# Fitting a minibinder to an invasion associated locus B protein

A lone tyrosine is the only aromatic residue in this largely β-stranded site, part of an invasion associated locus B family protein from the Rhizobium/Agrobacterium group. All structures and binding effects here are computed predictions, not experimental findings.

Target: MNLYSKFKSLCFAVLIAAAGVASAKAGEFEGTWRQMKSSAGECRKCSLTITRVGDGLKVIANNDWYAAAVPVPKRTAAELPSALGTGVWKNGGQKKSMKIALIRDQDELQVLLIVGGGASAQTIAATFRKRVQASGSGG

Starting 84-residue binder: EEEEEEEEEEEELKKLLRKFLRIMDKFFDPDDDILFNGDPDDEAFSKFLKNMKKKMERVEEKDGISAEDVVEEFEKILKKLEEE

A model of the two together, with the target as the first chain:
Amino acid sequence: MNLYSKFKSLCFAVLIAAAGVASAKAGEFEGTWRQMKSSAGECRKCSLTITRVGDGLKVIANNDWYAAAVPVPKRTAAELPSALGTGVWKNGGQKKSMKIALIRDQDELQVLLIVGGGASAQTIAATFRKRVQASGSGG
Amino acid sequence: EEEEEEEEEEEELKKLLRKFLRIMDKFFDPDDDILFNGDPDDEAFSKFLKNMKKKMERVEEKDGISAEDVVEEFEKILKKLEEE
């Protein structure tokens, strides 16, 4: 059973043409996302605006960081939408290079930021929710 | 002889993060200064995204590490952070 699942993962690399449906998934990330949790401290006013630029994503935070990310094709239909990229973190007028990874799970966007490089890199994990008009369809 | 589970989990998380960082550094290089040295407009984002896609393809071709492999490592990190 586990070997079968691992074979599917290996076969994914062979079936790149079948992954063409997954390559049109930039829309899974578009929108405005409000921060719910962060390892760097809670910020209820913090938000991300994600827009599509070509086949990629522009990620703009209202707290001065920004990033460009590329959606990653799913290997299987069970995988969550994901994207990887890089950007710039600003803090007190200083700019640092940054890496970003995104995974969307339902209405939740999980974000990993890695600020700076080498042994002094800082890791920030944050959870965002899509700007929700939760007026009754979800309960 | 008894080991603390929290210490082992923290060491596993650090190991996962270090592996993730090492792989991400292969995809993303400081030479992409278009975003770093200015306030980018949409044209700069578009150019940077095209270059990023090309780099990710080259890394997969050269090192056999795909973007999907990186996402898989990220998923492991998230699981550890949420106290699985």

Each mutant is compared with the template, the best design so far. Substituted residues are the binder's, and the partners they touch are the target's.

## Met24→Asp/Phe28→Trp/Pro40→Ser/Glu82→Asp

Met24 rests on Leu84 and Lys99, Phe28 covers Leu84 through Thr86, Pro40 meets Tyr66, and Glu82 grazes Gln110. Is this mutant predicted to bind more or less avidly?

Less avidly. The pose shifts: Trp28 reaches Tyr66 and Val88, while binder Phe20 and Leu21 leave target Ile114. Asp24 loses methionine's contacts, and Asp82 approaches Glu108, a like charge. Both may contribute.

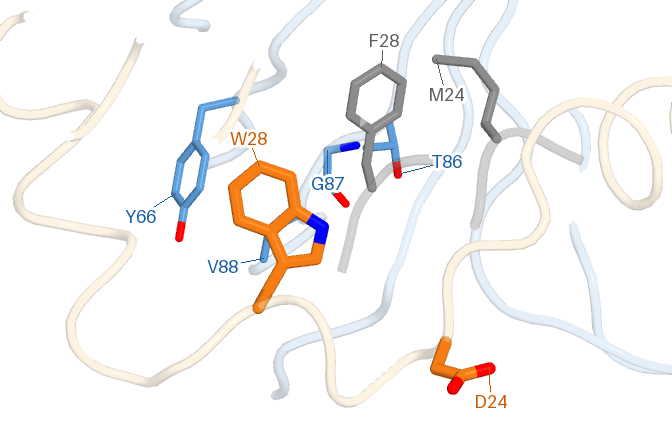
Phe28→Trp and Met24→Asp, with the old binder overlaid on the new pose, show old side chains in gray, new in orange, and target Tyr66, Thr86, Gly87 and Val88 in blue. Dashes in these pictures mark polar contacts in a single prediction; the text goes by what most predictions agree on, which may be fewer bonds.

## Leu17→Lys/Met24→Glu/Phe45→Glu/Ala67→Asn

Leu17 brushes Thr123, Met24 meets Leu84 and Lys99, Phe45 lies against Lys58 and Ala68, and Ala67 touches Val72. Do these substitutions hurt predicted binding?

Yes, severely, and no reliable placement emerges. Swapping so many nonpolar side chains for polar or charged ones probably removes too much hydrophobic surface.

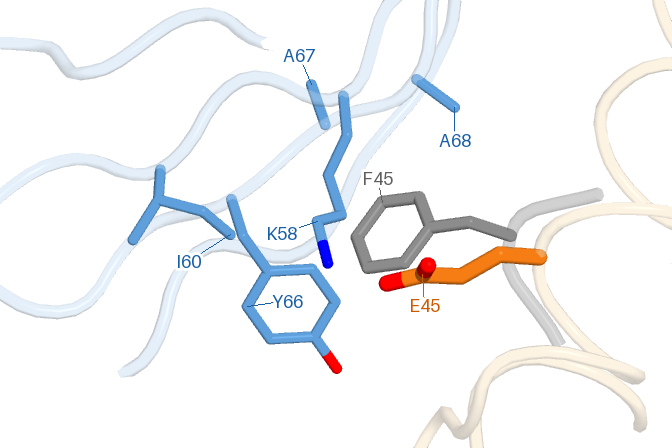
Phe45→Glu is shown with target Lys58, Ile60, Tyr66 and Ala68.

## Phe36→Asp/Gly38→Phe/Met52→Asn

In the binder's loop, Phe36 contacts Val88 and Lys95 through Ser97, and Gly38's backbone hydrogen-bonds to Tyr66. Met52 covers Ala69, Val70 and Gly85. Should we expect a boost in binding?

No, expect a decline. Phe38 settles by Tyr66 and Asn52 hydrogen-bonds to Ala68's backbone and Thr86, but Asp36 finds no steady partner. Losing that aromatic anchor is a plausible cause.

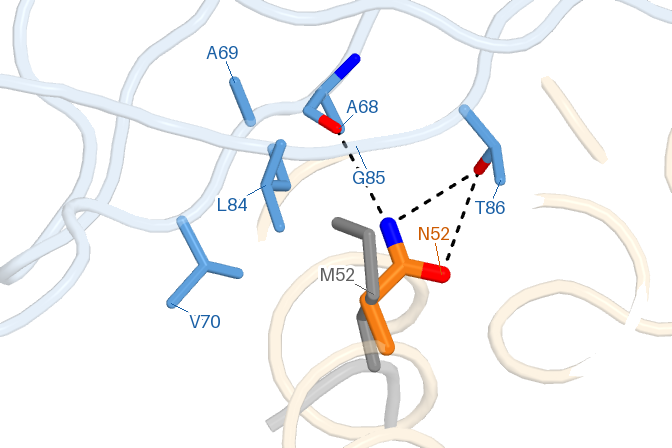
Met52→Asn is shown with target Ala68, Val70, Gly85 and Thr86.

## Met24→Glu/Phe27→Ile/Glu68→Tyr

Met24 touches Leu84 and Lys99, Phe27 skims Leu84, and Glu68 leans on Arg75. Is modelled binding tighter or looser?

Looser. Tyr68 adds contacts with Val72 and Glu79, but Glu24 and Ile27 both lose Leu84. Uncovering that hydrophobic residue may outweigh the gain.

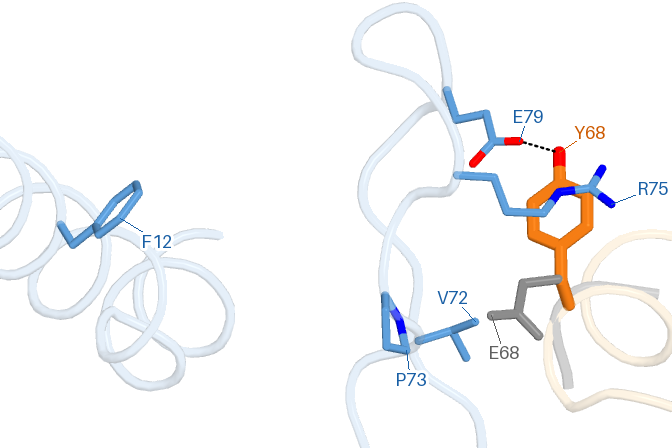
Glu68→Tyr is shown with target Val72, Arg75 and Glu79.

## Leu21→Ile/Leu49→Ile/Met52→Asn/Glu68→Gln

Leu21 meets Ile114, Leu49 spans Gly56 and Ala68 through Val70, Met52 covers Ala69, Val70 and Gly85, and Glu68 touches Arg75. Does predicted binding suffer?

No, it improves, and this mutant becomes the template. Ile21 adds Ala121 and Thr123, Ile49 reaches Val53, and Gln68 hydrogen-bonds to Pro73's backbone, while Asn52 makes only light contact. Better-fitting shapes and glutamine's hydrogen-bond donor may help, though none can be credited alone.

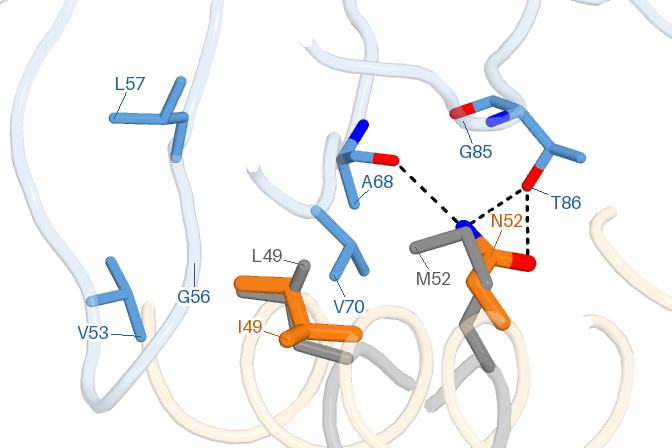
Leu49→Ile and Met52→Asn are shown with target Val53, Gly56, Ala68 and Thr86.

## Leu17→Phe/Asp29→Met/Pro40→Ile

Leu17 now lies against Leu112 and Thr123, Asp29 has no steady partner, and Pro40 meets Tyr66. Is stronger binding likely?

No, expect about the same, so the template stays. Phe17 keeps leucine's partners, Met29 stays free, and Ile40 trades Tyr66 for Lys58. Hydrophobic replacements seem tolerated here.

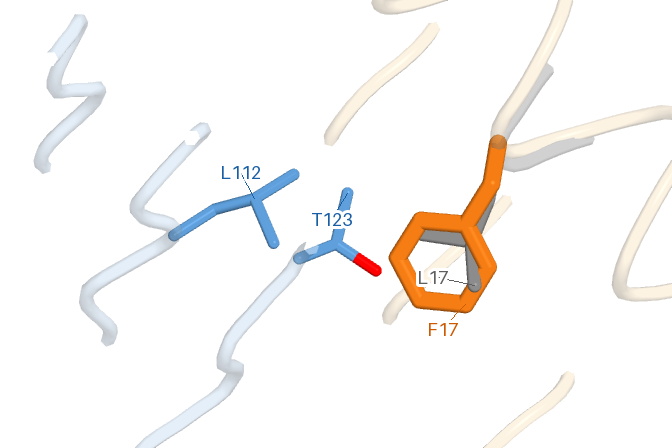
Leu17→Phe is shown with target Leu112 and Thr123.

## Met24→Arg/Pro40→Ala/Asn52→Asp

Met24 sits against Lys99 and Ile114, Pro40 touches Tyr66, and Asn52 hovers near Ala68, Val70, Gly85 and Thr86. Should this mutant bind more or less avidly?

Far less avidly, by prediction. Arg24 and Ala40 keep their partners and Asp52 just grazes Val70, so contacts explain little. Arginine beside the positive Lys99 could be costly, as could partly burying aspartate.

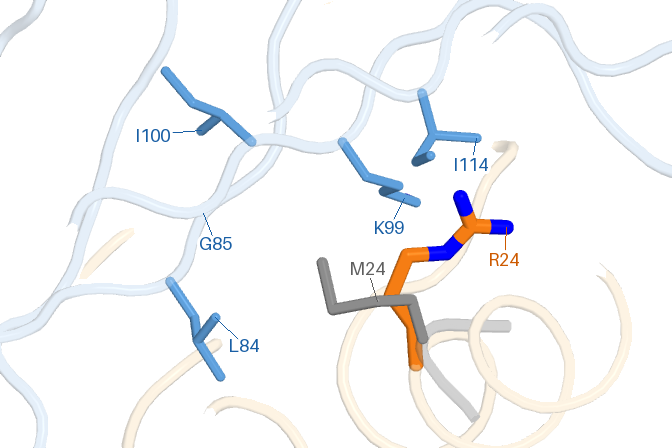
Met24→Arg is shown with target Leu84, Lys99 and Ile114.

## Met24→Lys/Asn52→Met/Ala67→Val

Met24 contacts Lys99 and Ile114, Asn52 lightly touches the Gly85 region, and Ala67 meets Val72. Is computed binding harmed?

Yes, greatly. Met52 contacts Val70 and Gly85, and Val67 adds Leu84. However, Lys24 puts its charge beside Lys99, which loses its salt bridge to binder Asp25. Repulsion is a likely contributor.

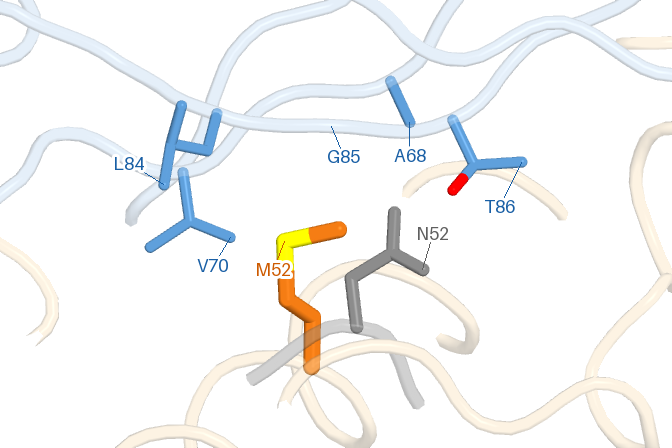
Asn52→Met is shown with target Val70, Gly85 and Thr86.

## Phe20→Tyr/Phe28→Tyr/Phe74→Met/Leu78→Met

Phe20 covers Ala101, Leu112 and Ile114, and Phe28 covers Leu84 through Thr86 and Lys99. Phe74 spans Ala101 through Ile103 and Gln110 through Leu112, while Leu78 touches Gln110. Should we expect a gain in affinity?

No, expect little change, and the template stands. Tyr20 loses Ala101, Tyr28 hydrogen-bonds to Leu84's backbone, Met74 keeps every partner, and Met78 adds Ala125. The hydrophobic cover appears largely preserved.

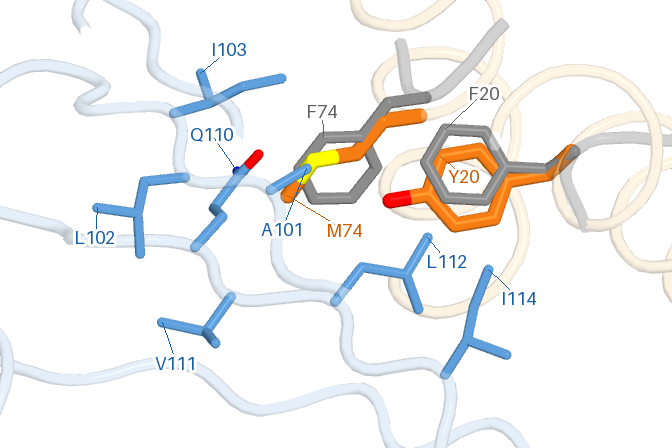
Phe74→Met and Phe20→Tyr are shown with target Ala101, Ile103, Leu112 and Ile114.

## Asp31→Glu/Phe48→Lys/Leu78→Ile

Asp31 has no steady partner, Phe48 rests on Ala68, and Leu78 meets Gln110. Is the predicted grip stronger or weaker?

Stronger, and these substitutions join the template. Glu31 remains free, Lys48 still touches Ala68, and Ile78 adds Ile103. That hydrophobic contact may help, and lysine's long stem may suffice at 48, but the effects are not separated.

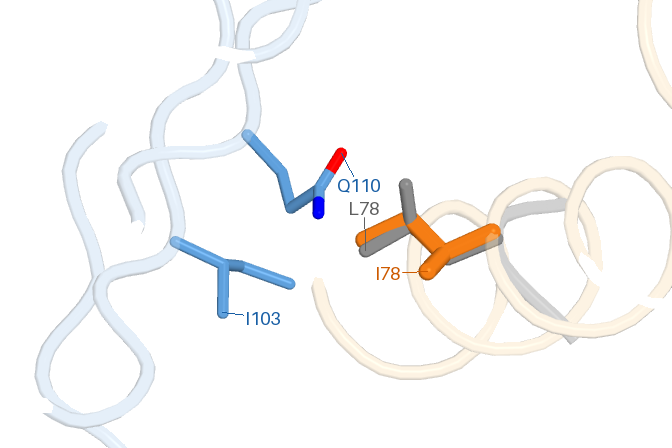
Leu78→Ile is shown with target Ile103 and Gln110.

## Leu35→Phe/Asn37→Val/Phe45→Asn/Ile49→Glu

Leu35's backbone hydrogen-bonds to Tyr66, and Asn37 brushes Lys95. Phe45 covers Lys58, Ile60 and Tyr66 through Ala68, while Ile49 meets Val53, Gly56 and Ala68. Do these changes hurt modelled binding?

Yes, badly. Phe35 and Val37 make no lasting contact, Asn45 keeps only Lys58 and Ala68, and Glu49 loses Val53 and Ala68 while gaining Val70. Polar side chains probably suit this nonpolar patch poorly.

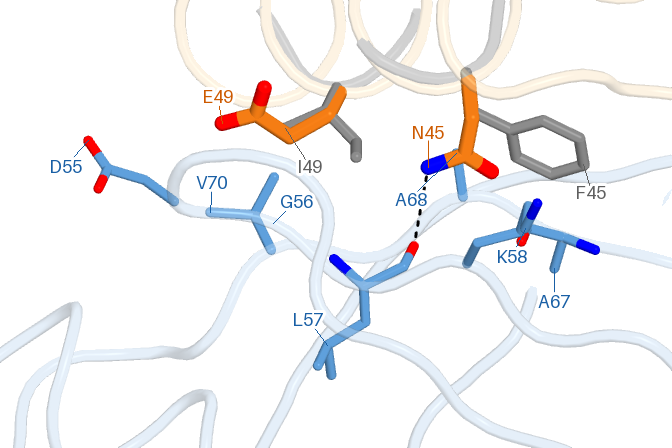
Ile49→Glu and Phe45→Asn are shown with target Gly56, Lys58, Ala68 and Val70.

## Asp42→Ile/Asn52→Glu/Val70→Ile

Binder Asp42 forms a salt bridge with Lys58, Asn52 now hydrogen-bonds to Ala68's backbone and Thr86, and binder Val70 touches Leu84. Is a boost predicted?

No, a decline is. Ile42 finds Val53, Glu52 hydrogen-bonds to Thr86, and Ile70 keeps Leu84. The broken salt bridge may matter, as may binder Ile21 and Met24 losing contacts elsewhere.

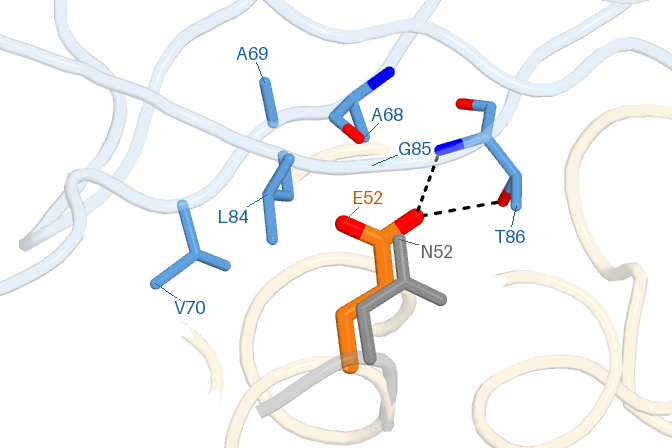
Asn52→Glu is shown with target Ala68, Gly85 and Thr86.

## Phe28→Tyr/Lys48→Leu/Phe74→Trp

Phe28 lies over Leu84 through Thr86 and Lys99, Lys48 touches Ala68, and Phe74 spans the strands bearing Ile103 and Leu112. Is this mutant expected to bind more or less avidly?

Less avidly. Tyr28 again hydrogen-bonds to Leu84's backbone, Leu48 keeps Ala68, and Trp74 loses Leu102. Tryptophan may be too bulky, but these small contact changes leave the cause unclear.

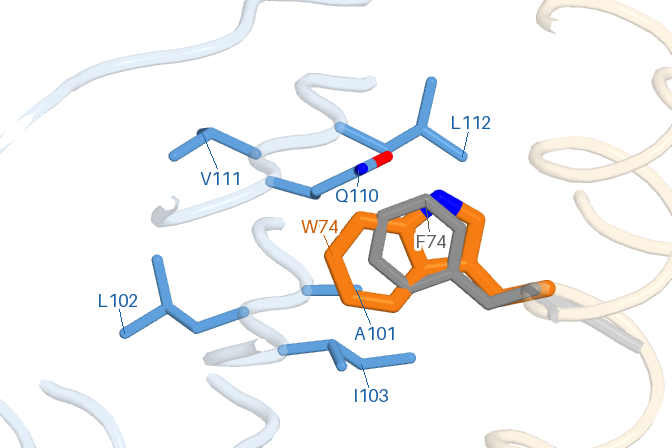
Phe74→Trp is shown with target Leu102, Ile103 and Leu112.

## Leu17→Thr/Asn37→Ser/Gln68→Phe

Leu17 contacts Leu112 and Thr123, Asn37 grazes Lys95, and Gln68 touches Val72 and Arg75 while hydrogen-bonding to Pro73's backbone. Is there a predicted cost to binding?

Yes. Ser37 gains a backbone hydrogen bond to Lys95, but Thr17 loses Leu112, and Phe68 gives up Val72 and Pro73 for Glu79. Threonine may be too short, and phenylalanine's ring cannot replace glutamine's hydrogen bond.

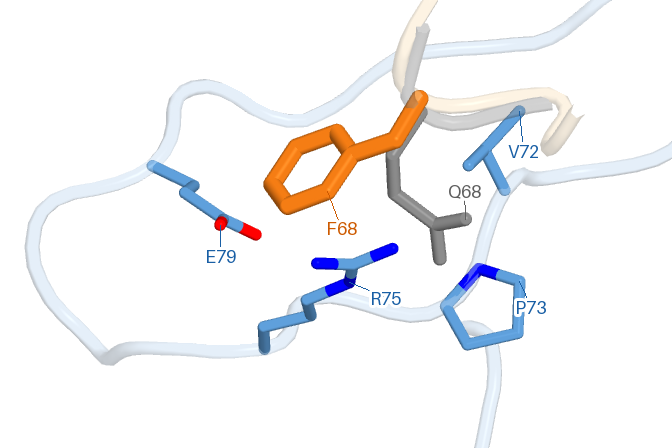
Gln68→Phe is shown with target Val72, Pro73, Arg75 and Glu79.

## Met24→Tyr/Asp25→Glu/Gly38→Ala/Lys53→Arg

Met24 meets Lys99 and Ile114, Asp25 pairs with Lys99, Gly38 skims Tyr66 and Lys95, and Lys53 rests on Val70. Should we expect improved binding?

No, expect a steep decline. Glu25 keeps its salt bridge, Arg53 adds one to Asp55, and Ala38 loses Tyr66. Tyr24 hydrogen-bonds to the backbone of Gly85 and Ile100 but leaves Ile114. Its bulk may displace the first helix, since binder Leu17 and Ile21 also lose contacts.

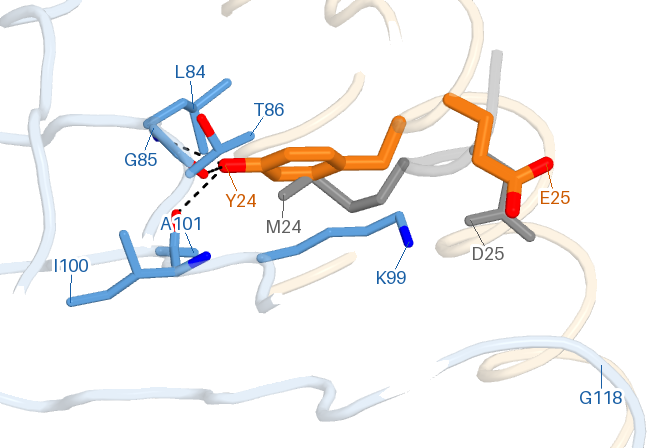
Met24→Tyr and Asp25→Glu are shown with target Leu84, Gly85, Lys99 and Ile100.

## Phe28→Leu/Ile49→Val/Lys53→Arg

Phe28 covers Leu84 through Thr86 and Lys99, Ile49 meets Val53, Gly56 and Ala68, and Lys53 touches Val70. Is computed binding more or less avid?

About equally avid, so the template is kept. Leu28 loses Lys99 and Val49 loses Val53, while Arg53 hydrogen-bonds to Asp55's backbone. Binder Met24 and Phe27 close onto target Leu84, perhaps compensating.

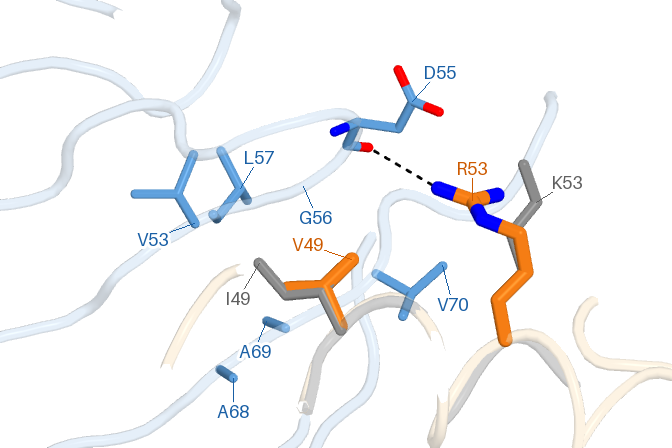
Ile49→Val and Lys53→Arg are shown with target Val53, Asp55, Gly56 and Val70.

## The final design

The best design carries Leu21→Ile/Asp31→Glu/Phe48→Lys/Leu49→Ile/Met52→Asn/Glu68→Gln/Leu78→Ile. It is predicted to bind far better than the start, with a confidently modelled interface.

Final binder: EEEEEEEEEEEELKKLLRKFIRIMDKFFDPEDDILFNGDPDDEAFSKKIKNNKKKMERVEEKDGISAQDVVEEFEKIIKKLEEE

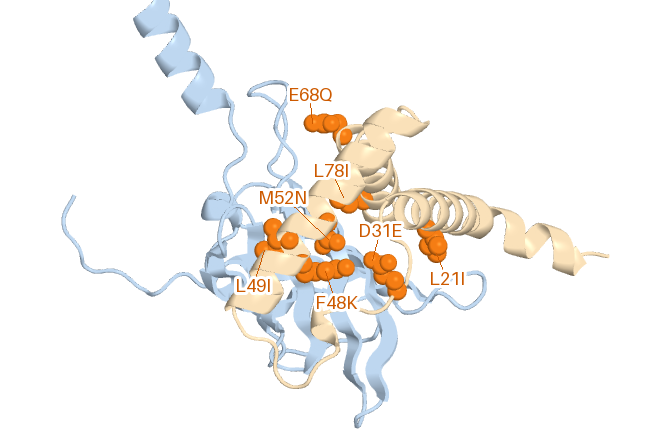
The final complex shows the target in pale blue, the binder in pale orange, and side chains that differ from the start as orange spheres.

## What this target wants

The predictions favor broad hydrophobic cover of the target's strands, though grouped substitutions make each preference an inference. Binder Leu17, Phe20, Ile21, Phe74 and Ile78 cover the face around target Ile103, Leu112 and Ile114. Binder Phe28 covers target Leu84 through Thr86, Phe36 anchors the loop near target Val88, and Phe45 and Ile49 flank target Ala68. Several conservative swaps appear tolerated, including phenylalanine at 17, leucine at 28, valine at 49 and methionine at 74.

The favored polar contacts are binder Asp25 with target Lys99, Asp42 with target Lys58, and the neutral amides Asn52 and Gln68 with target backbone.

Methionine is favored at binder position 24, where every mutant with a charged residue or tyrosine fares worse. The predictions also argue against polar residues at 17, 36, 45 and 49, acids at 52, aromatic rings at 68, and tryptophan at 28 or 74.